# Side-chain substitutions in a minibinder against a YabJ-like protein

The target was a YabJ-like protein from Wallemia mellicola, possibly a single domain of it, and the binder was a helical miniprotein of 92 residues.

Target sequence: MSIQAFSNKQYIPASAPLVQTIKYNGLVFISGCIPLTKQGKIIEGDISLHGKVALEWMKDALAQAGTTPSRVLKVTCFFGCNLEQVPQFNEVYGNFFNEYNHKPCRTGVKVAGLPSIDGVQALVEIECVAAVE

Starting binder: NKKEMIERLEELMGELDEYAKNGDLDDFLVELVIFLQELKDNAPEEDREEVKEWFEEALALFRANISGEEDEEEIVKEIRDLMNSVLALLKR

Structure prediction before any mutation:
Amino acid sequence: MSIQAFSNKQYIPASAPLVQTIKYNGLVFISGCIPLTKQGKIIEGDISLHGKVALEWMKDALAQAGTTPSRVLKVTCFFGCNLEQVPQFNEVYGNFFNEYNHKPCRTGVKVAGLPSIDGVQALVEIECVAAVE
Amino acid sequence: NKKEMIERLEELMGELDEYAKNGDLDDFLVELVIFLQELKDNAPEEDREEVKEWFEEALALFRANISGEEDEEEIVKEIRDLMNSVLALLKR
């Protein structure tokens, strides 16, 4: 029943005012994942590449919390791109969850902006809630 | 720096066949794009156009792999040719 917090330091530095993952009462809450490299830069590319990298960070956080993408309950996608690009994102997103034979609940929304680093903007940010145990 | 980049590239080259065998070329191409982005950001002026072209080629290969428009064996060949070109530049 205690709150457990986890962070991969390659993704969220210890100085950041947030944690990557909270585990509490059979649930896992994962902070927004953006397409960061291990060097702390945003990978350059299109929505498909950004989706792939962001989803891999989400998968890593789920594993650290002791769960898998097959137990994801809800996904929220924040798009920094025009929504006409969502079918391209959906191809990568669908491939990701099909590996686990799973379809979580989802909300997708276009936002006014997402983080930029050195002139490269994230085209998507993905957060989720998952079951554990 | 240049020596470290050669070592990293050679490591990637050695991993290609395993990634292809496991059906993980998309994962491999992500790592290749990351490597080329780093190389592009740090390349001397005389090399920037060549590295930029290789970076764009790697992005196109990633899209082709995701879409299924191109045969996987051909994508592997193109990846290998790309990496050999990069290695030749780094060893100049």
């Amino acid at each position: 029943m205690s709150i457990q917090a986890f962070s991969n330091k390659q993704y969220i530095p210890a100085s950041a005012p947030l944690v990557q993952t909270i585990k509490y009462n059979g649930l896992v809450f994962i902070s927004g994942c953006i397409p960061l490299t291990k060097q702390g830069k945003i990978i350059e590319g299109d929505i498909s590449l950004h989706g792939k990298v962001a989803l891999e960070w989400m998968k890593d956080a789920l594993a650290q919390a002791g769960t898998t993408p097959s137990r994801v309950l809800k996904v929220t996608c924040f798009f920094g791109c025009n929504l006409e690009q969502v079918p391209q994102f959906n191809e990568v997103y669908g491939n990701f969850f099909n590996e686990y034979n799973h379809k979580p609940c989802r909300t997708g929304v276009k936002v006014a902006g997402l983080p930029s680093i050195d002139g490269v903007q994230a085209l998507v940010e993905i957060e989720c809630v998952a079951a554990v145990e | 720096n240049k020596k470290e980049m050669i070592e990293r590239l050679e490591e990637l080259m050695g991993e290609l066949d395993e990634y292809a065998k496991n059906g993980d070329l998309d994962d491999f191409l992500v790592e290749l794009v990351i490597f080329l982005q780093e190389l592009k950001d740090n390349a001397p002026e005389e090399d920037r156009e060549e590295v930029k072209e290789w970076f764009e080629e790697a992005l196109a290969l990633f899209r082709a792999n995701i879409s299924g428009e191109e045969d996987e064996e051909e994508i592997v060949k193109e990846i290998r040719d790309l990496m050999n070109s990069v290695l030749a530049l780094l060893k100049r």

The site combined a target loop running from T37 to D46, a helix bearing S48, L49, K52, V53 and E56, and a nearby helical stretch around E91 and V92. The binder faced it with helices 2 and 3.

All the complexes described here were modeled, so the binding outcomes are predictions rather than measurements. Substitutions were made in the binder, and each mutant was compared with the template, meaning the best design up to that point. Only a mutant that beat the template replaced it.

## Mutant 1

D24->K + N65->V gave a predicted gain and became the template. On helix 2, D24 had made no lasting contact, whereas K24 formed a salt bridge with target E99. Position 65, on helix 3, had no steady partner before or after. The new charge pair was the likelier cause, though it was not tested alone.

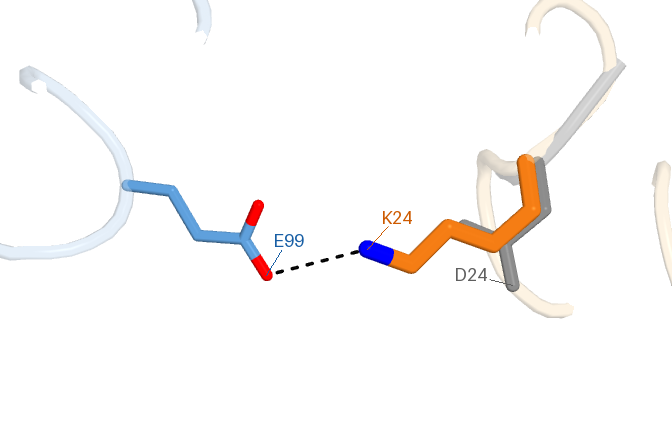
D24->K beside target E99, with the old side chain in gray, the new one in orange and target residues in blue. The close-ups each come from a single predicted structure, whose polar contacts are dashed; the text follows the consensus of the predictions, so the two can differ.

## Mutant 2

Q37->Y + R63->Y produced a large predicted loss. On helix 2, Q37 had hydrogen-bonded to the backbone of target I42 and E44; tyrosine kept only the I42 bond. On helix 3, Y63 traded arginine's salt bridge with target D46 for hydrogen bonds and packing. Binder K40 also lost its bridge to target E44. New contacts from binder E38 apparently could not make up for the disrupted polar pairings.

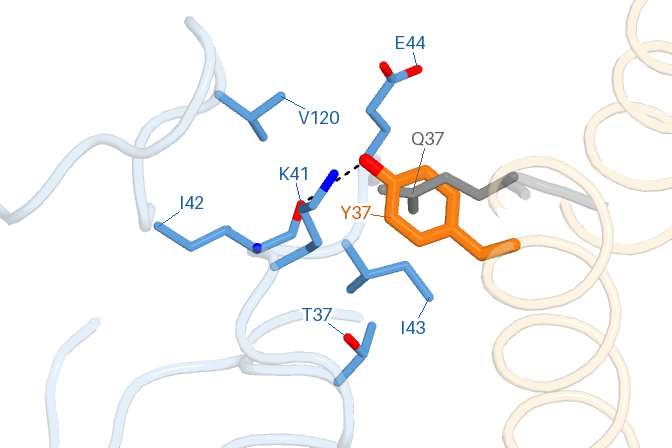
Q37->Y among target T37, I42, I43 and E44.

## Mutant 3

With F62->W + I66->A, predicted binding was essentially unchanged, and the template stayed. Both positions lie on helix 3. Tryptophan covered target S48, L49 and K52 as phenylalanine had, while alanine gave up isoleucine's contact with target E91 and V92. Either both changes were tolerated or one offset the other.

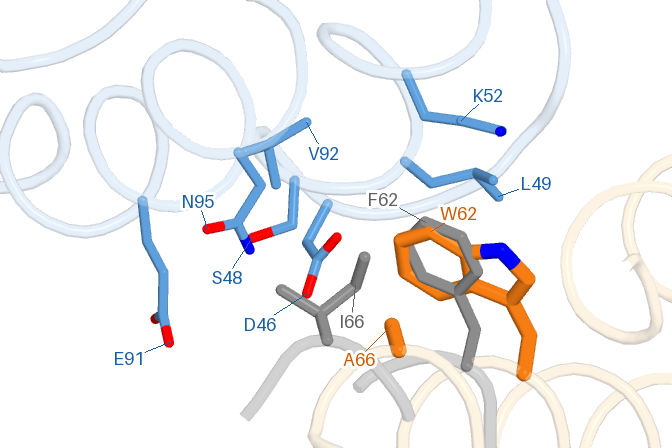
F62->W + I66->A near target S48, L49, K52, E91 and V92.

## Mutant 4

D41->N + R63->P was far less likely to bind, by the model, which could not place this binder with confidence. In the template, D41 had sat near the like charge of target E44, and R63 had paired with target D46. Proline removes that charge and lacks the backbone NH a helix needs, making it the stronger suspect.

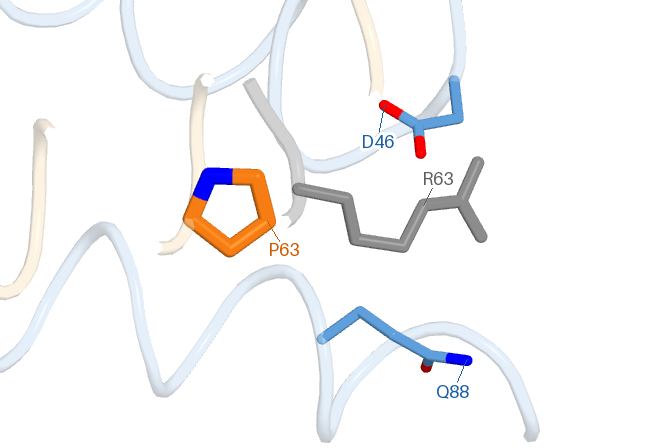
R63->P with target D46 and Q88.

## Mutant 5

D27->N + G68->K brought a predicted gain and was adopted as the template. On helix 2, D27 had bridged to target K52 but also lay close to acidic target E56. Neutral asparagine held K52 through a hydrogen bond, plausibly relieving the repulsion. K68, in a binder loop, only grazed target N95, while the backbone of binder I66 gained a hydrogen bond to that residue. Either substitution could have contributed.

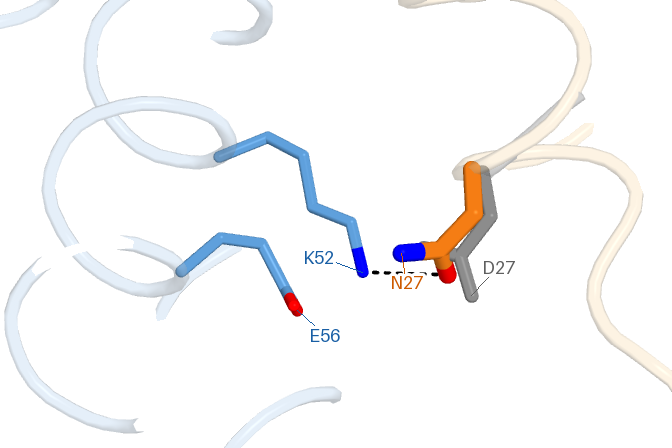
D27->N beside target K52 and E56.

## Mutant 6

I66->V + D71->E made no appreciable difference to predicted binding and was not kept. Valine still rested against target E91 and V92, and the backbone hydrogen bond to target N95 survived. Loop position 71 had no steady target contact with either acid. Isoleucine's extra carbon seemed dispensable.

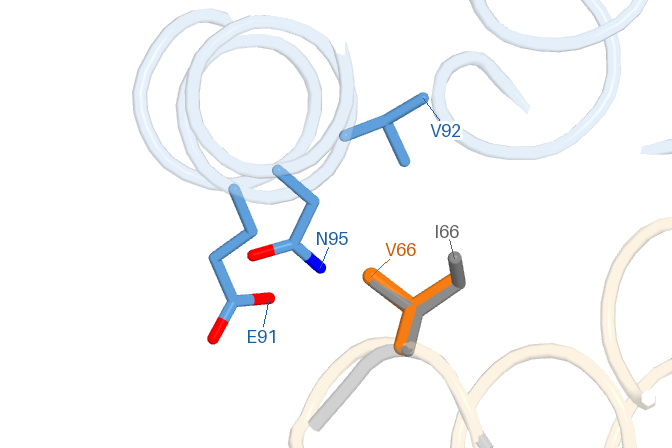
I66->V near target E91, V92 and N95.

## Mutant 7

K24->P + N27->S led to a predicted loss. Serine preserved the hydrogen bond to target K52, but proline gave up the salt bridge to target E99. That missing bridge offered the simplest explanation, although proline may also have disturbed this end of helix 2.

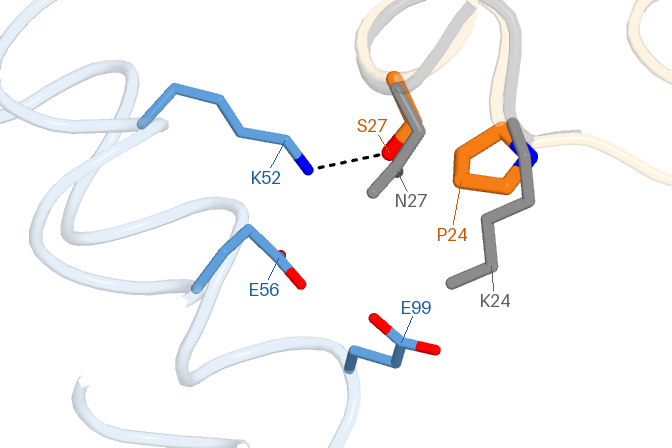
K24->P + N27->S with target K52, E56 and E99.

## Mutant 8

D26->E + I34->P left the binder less likely to bind, by the model. E26 retained the salt bridge to target K52, and P34 still touched target T37 and I43. Elsewhere, binder V33 lost contact with target L49, and the backbone bond to target N95 disappeared. A proline in the middle of helix 2 could have distorted the binding face.

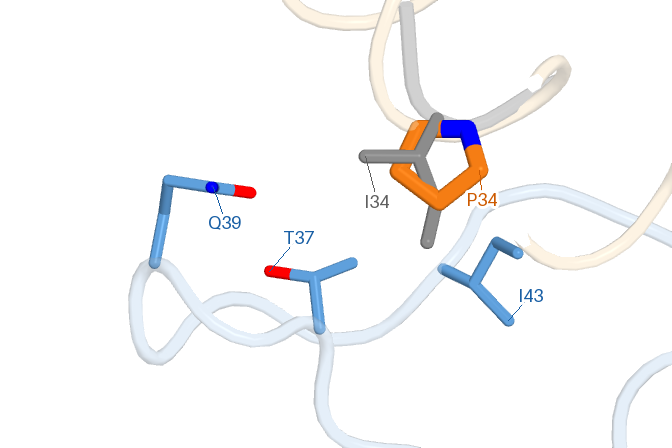
I34->P beside target T37, Q39 and I43.

## Mutant 9

For K40->H + F55->L, the result was a predicted loss. K40, on helix 2, had formed a salt bridge with target E44, which the shorter and mostly uncharged histidine did not replace. Leucine on helix 3 lay against E44 as phenylalanine had. The contacts pointed to the lost charge pair, without excluding a cost from the smaller leucine.

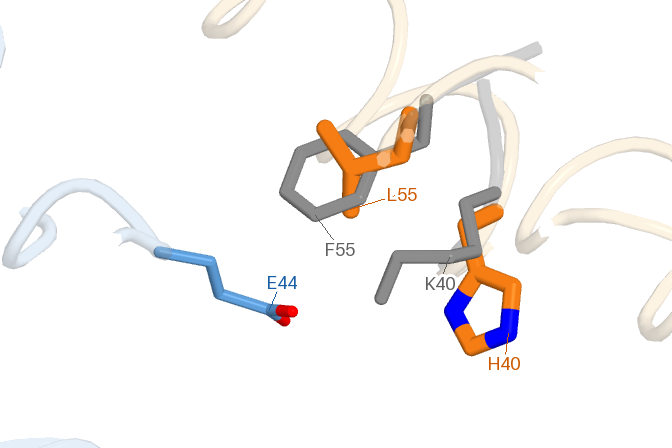
K40->H + F55->L around target E44.

## Mutant 10

Q37->F + K40->E incurred a large predicted loss. Phenylalanine spread across target T37, K41, I43 and E44, but its ring could not supply glutamine's hydrogen bonds to the loop backbone. E40 lost the bridge to target E44 and put an acid where a base had complemented it. Broader packing seemed a poor exchange for these polar interactions.

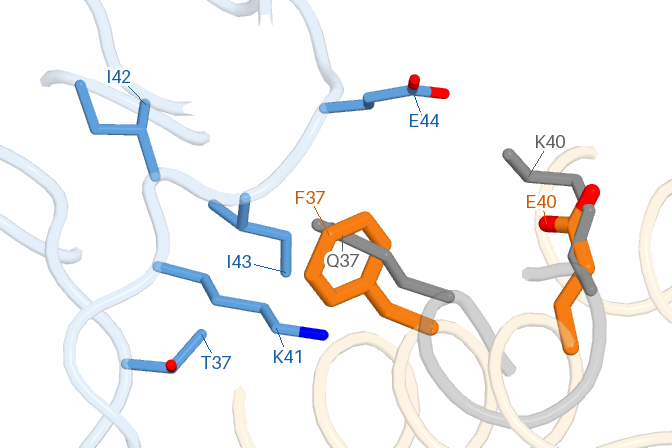
Q37->F + K40->E along target T37, K41, I43 and E44.

## Mutant 11

Q37->Y + K40->Y was less likely to bind than the template, by the model. Y37 contacted only target I43, without glutamine's backbone hydrogen bonds, and Y40 found no lasting partner. The loss was smaller than in mutant 10, perhaps because position 40 was neutral rather than acidic, but position 37 differed too.

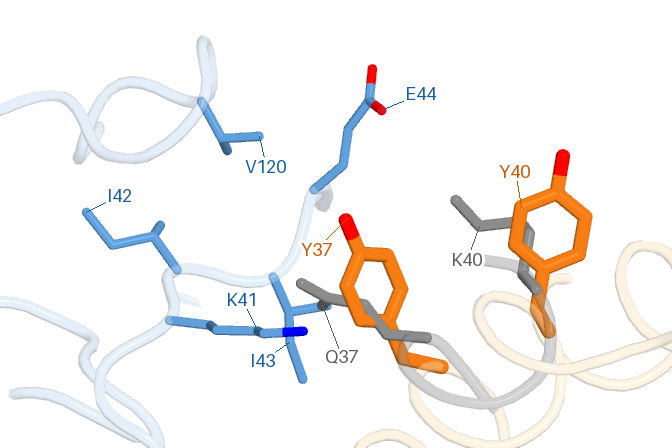
Q37->Y + K40->Y near target I42, I43 and E44.

## Mutant 12

F62->Y + S67->E registered a predicted loss. F62 had spanned target S48, L49 and K52, whereas tyrosine held only L49. Tryptophan had covered the same patch in mutant 3, so the hydroxyl was a likelier problem than bulk. E67 also gave up serine's light touch on target E91, an acid unlikely to welcome another negative charge.

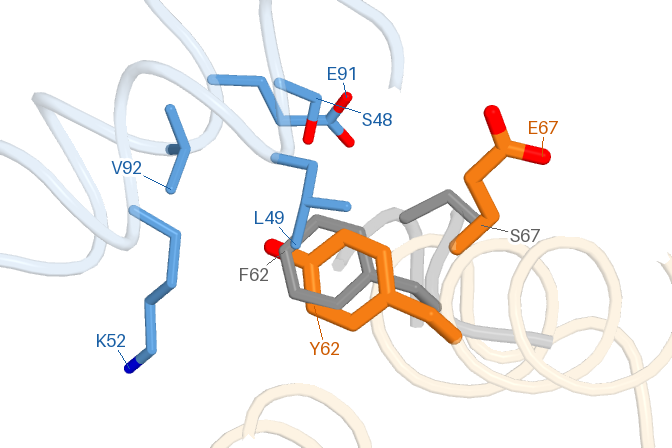
F62->Y + S67->E with target S48, L49, K52 and E91.

## Mutant 13

K24->Y + I34->Y came out as a predicted loss. Y24 merely brushed target E99, where lysine had formed a salt bridge. Y34 kept isoleucine's contacts with target T37 and I43, and binder E31 picked up a bridge to target K38. As in mutant 7, the decline accompanied removal of the positive charge at 24.

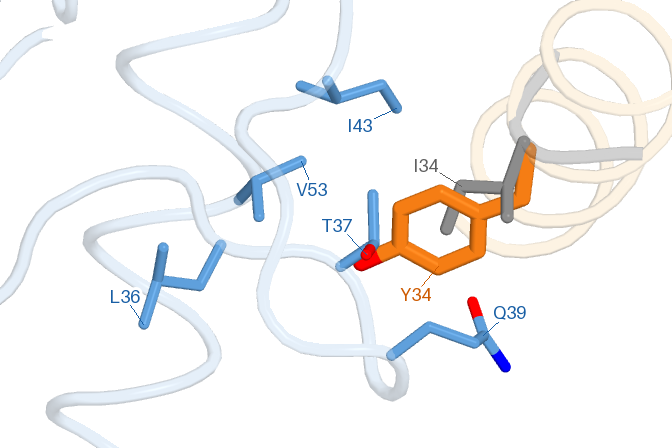
I34->Y near target T37, I43 and V53.

## Mutant 14

N27->D + F62->L made binding much less likely, by the model. Aspartate restored both the salt bridge to target K52 and the unfavorable proximity to target E56. Leucine touched target L49 but no longer S48 or K52. Returning repulsion and reduced coverage of the target helix probably both counted.

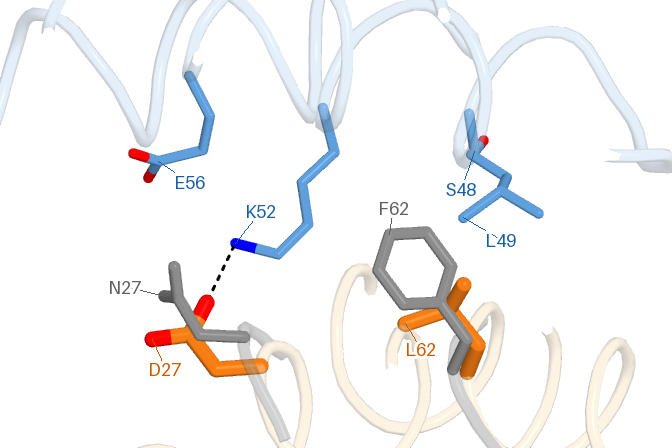
N27->D + F62->L with target S48, L49, K52 and E56.

## Mutant 15

V30->A + K40->L caused a large predicted loss. On helix 2, V30 had nestled against target V53, but alanine only skimmed target I43 and L49. Leucine at 40 could not pair with target E44. The binder thus gave up both hydrophobic filling and a salt bridge, and their costs could not be separated.

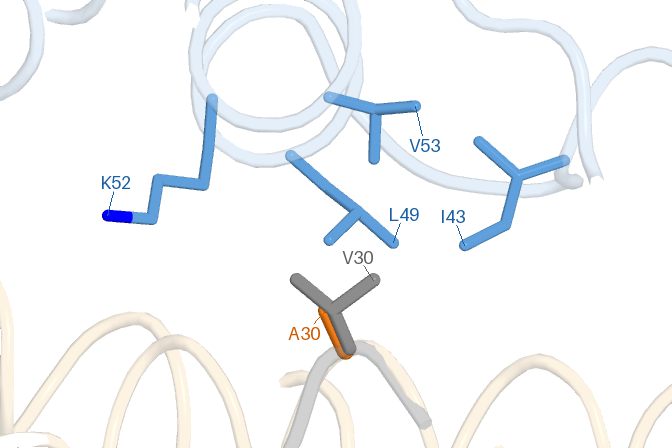
V30->A among target I43, L49, K52 and V53.

## Mutant 16

V33->M + I34->M yielded a predicted gain, making this the template. M34 kept the contacts with target T37 and I43 and extended to target V53, which binder V30 now touched only lightly. M33 retained target L49 but released I43, which binder F55 picked up. Binder E38 also gained a hydrogen bond to target Q39. The long, flexible methionines may together have fitted this hydrophobic patch better than the short, branched residues.

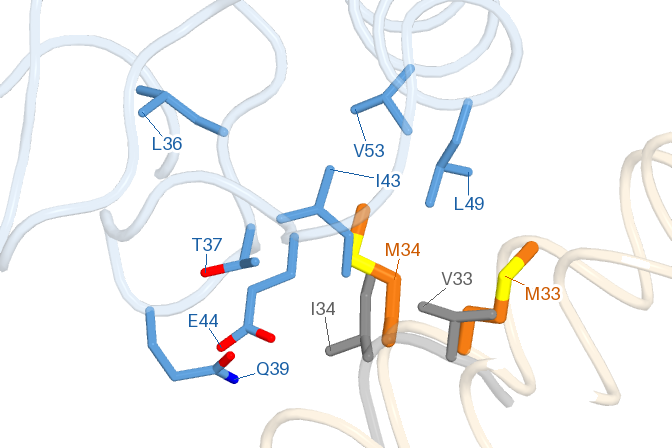
V33->M + I34->M against target T37, I43, L49 and V53.

## Mutant 17

M34->F + I66->V left predicted binding about level, so the template was retained. Phenylalanine reached target T37, I43 and V53 just as methionine had, and valine again preserved the contacts at 66. Binder E31 gained a bridge to target K38, while binder E38 lost its bond to target Q39. Position 34 appeared to accept either large nonpolar residue.

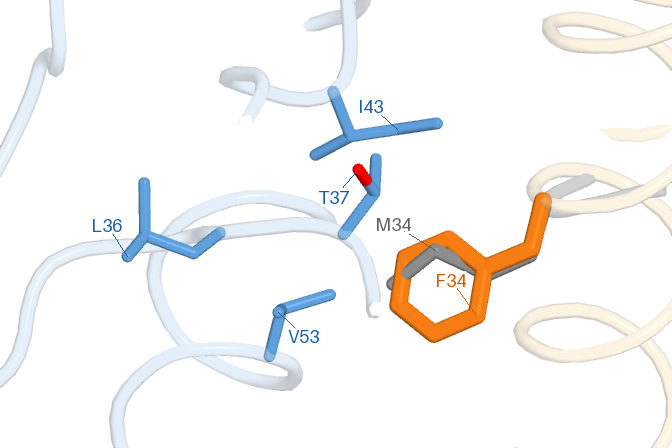
M34->F with target T37, I43 and V53.

## Mutant 18

V30->T + E38->P was less likely to bind, by the model. Threonine leaned on target K52, where valine had lightly touched target L49, K52 and V53. P38 still contacted target Q39 but lost the hydrogen bond, and neighboring Q37 lost its bond to the backbone of target I42. Proline may have bent helix 2, though a hydroxyl beside the hydrophobic patch could also have hurt.

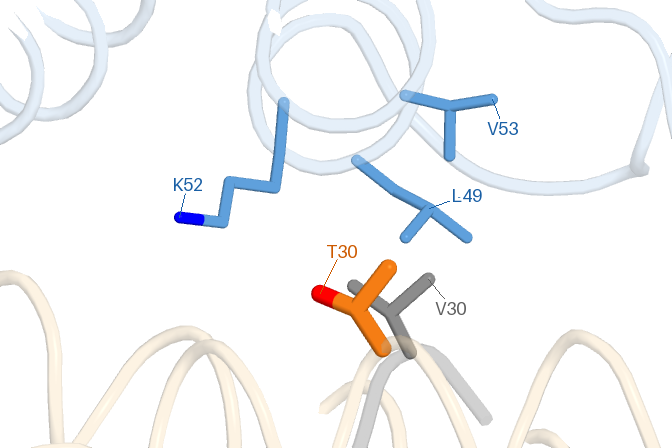
V30->T beside target L49, K52 and V53.

## What this target wants from a binder

The best design was mutant 16, carrying D24->K + D27->N + V33->M + I34->M + N65->V + G68->K. It showed a large predicted gain over the starting binder, with a confidently modeled interface.

Final binder: NKKEMIERLEELMGELDEYAKNGKLDNFLVELMMFLQELKDNAPEEDREEVKEWFEEALALFRAVISKEEDEEEIVKEIRDLMNSVLALLKR

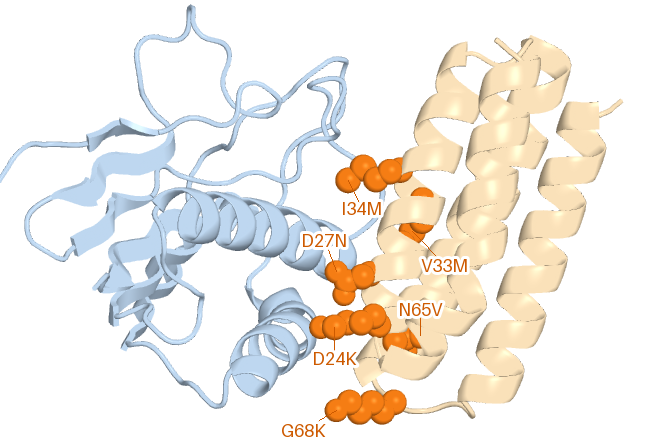
The final complex, with the target in pale blue, the binder in pale orange and side chains that differ from the start as orange spheres.

Since substitutions came in pairs, individual preferences remain inferences. The predictions favored a hydrophobic center over target I43, L49 and V53: valine at binder position 30, methionine at 33, methionine or phenylalanine at 34, and phenylalanine or perhaps tryptophan at 62. Binder F55 and L59 completed this surface, while position 66 tolerated a smaller side chain.

Around that center, the predictions favored matched polar groups. Binder K24, K40 and R63 paired with target E99, E44 and D46, respectively, and binder D26 with target K52. Neutral asparagine suited position 27, between target K52 and E56, and glutamine at 37 hydrogen-bonded to the backbone of the target loop.

The changes to avoid, by the model, were removing those positive charges, placing an aromatic ring at 37 or an acid at 27, shrinking 30 or 62, putting tyrosine at 62, and introducing proline into either binding helix.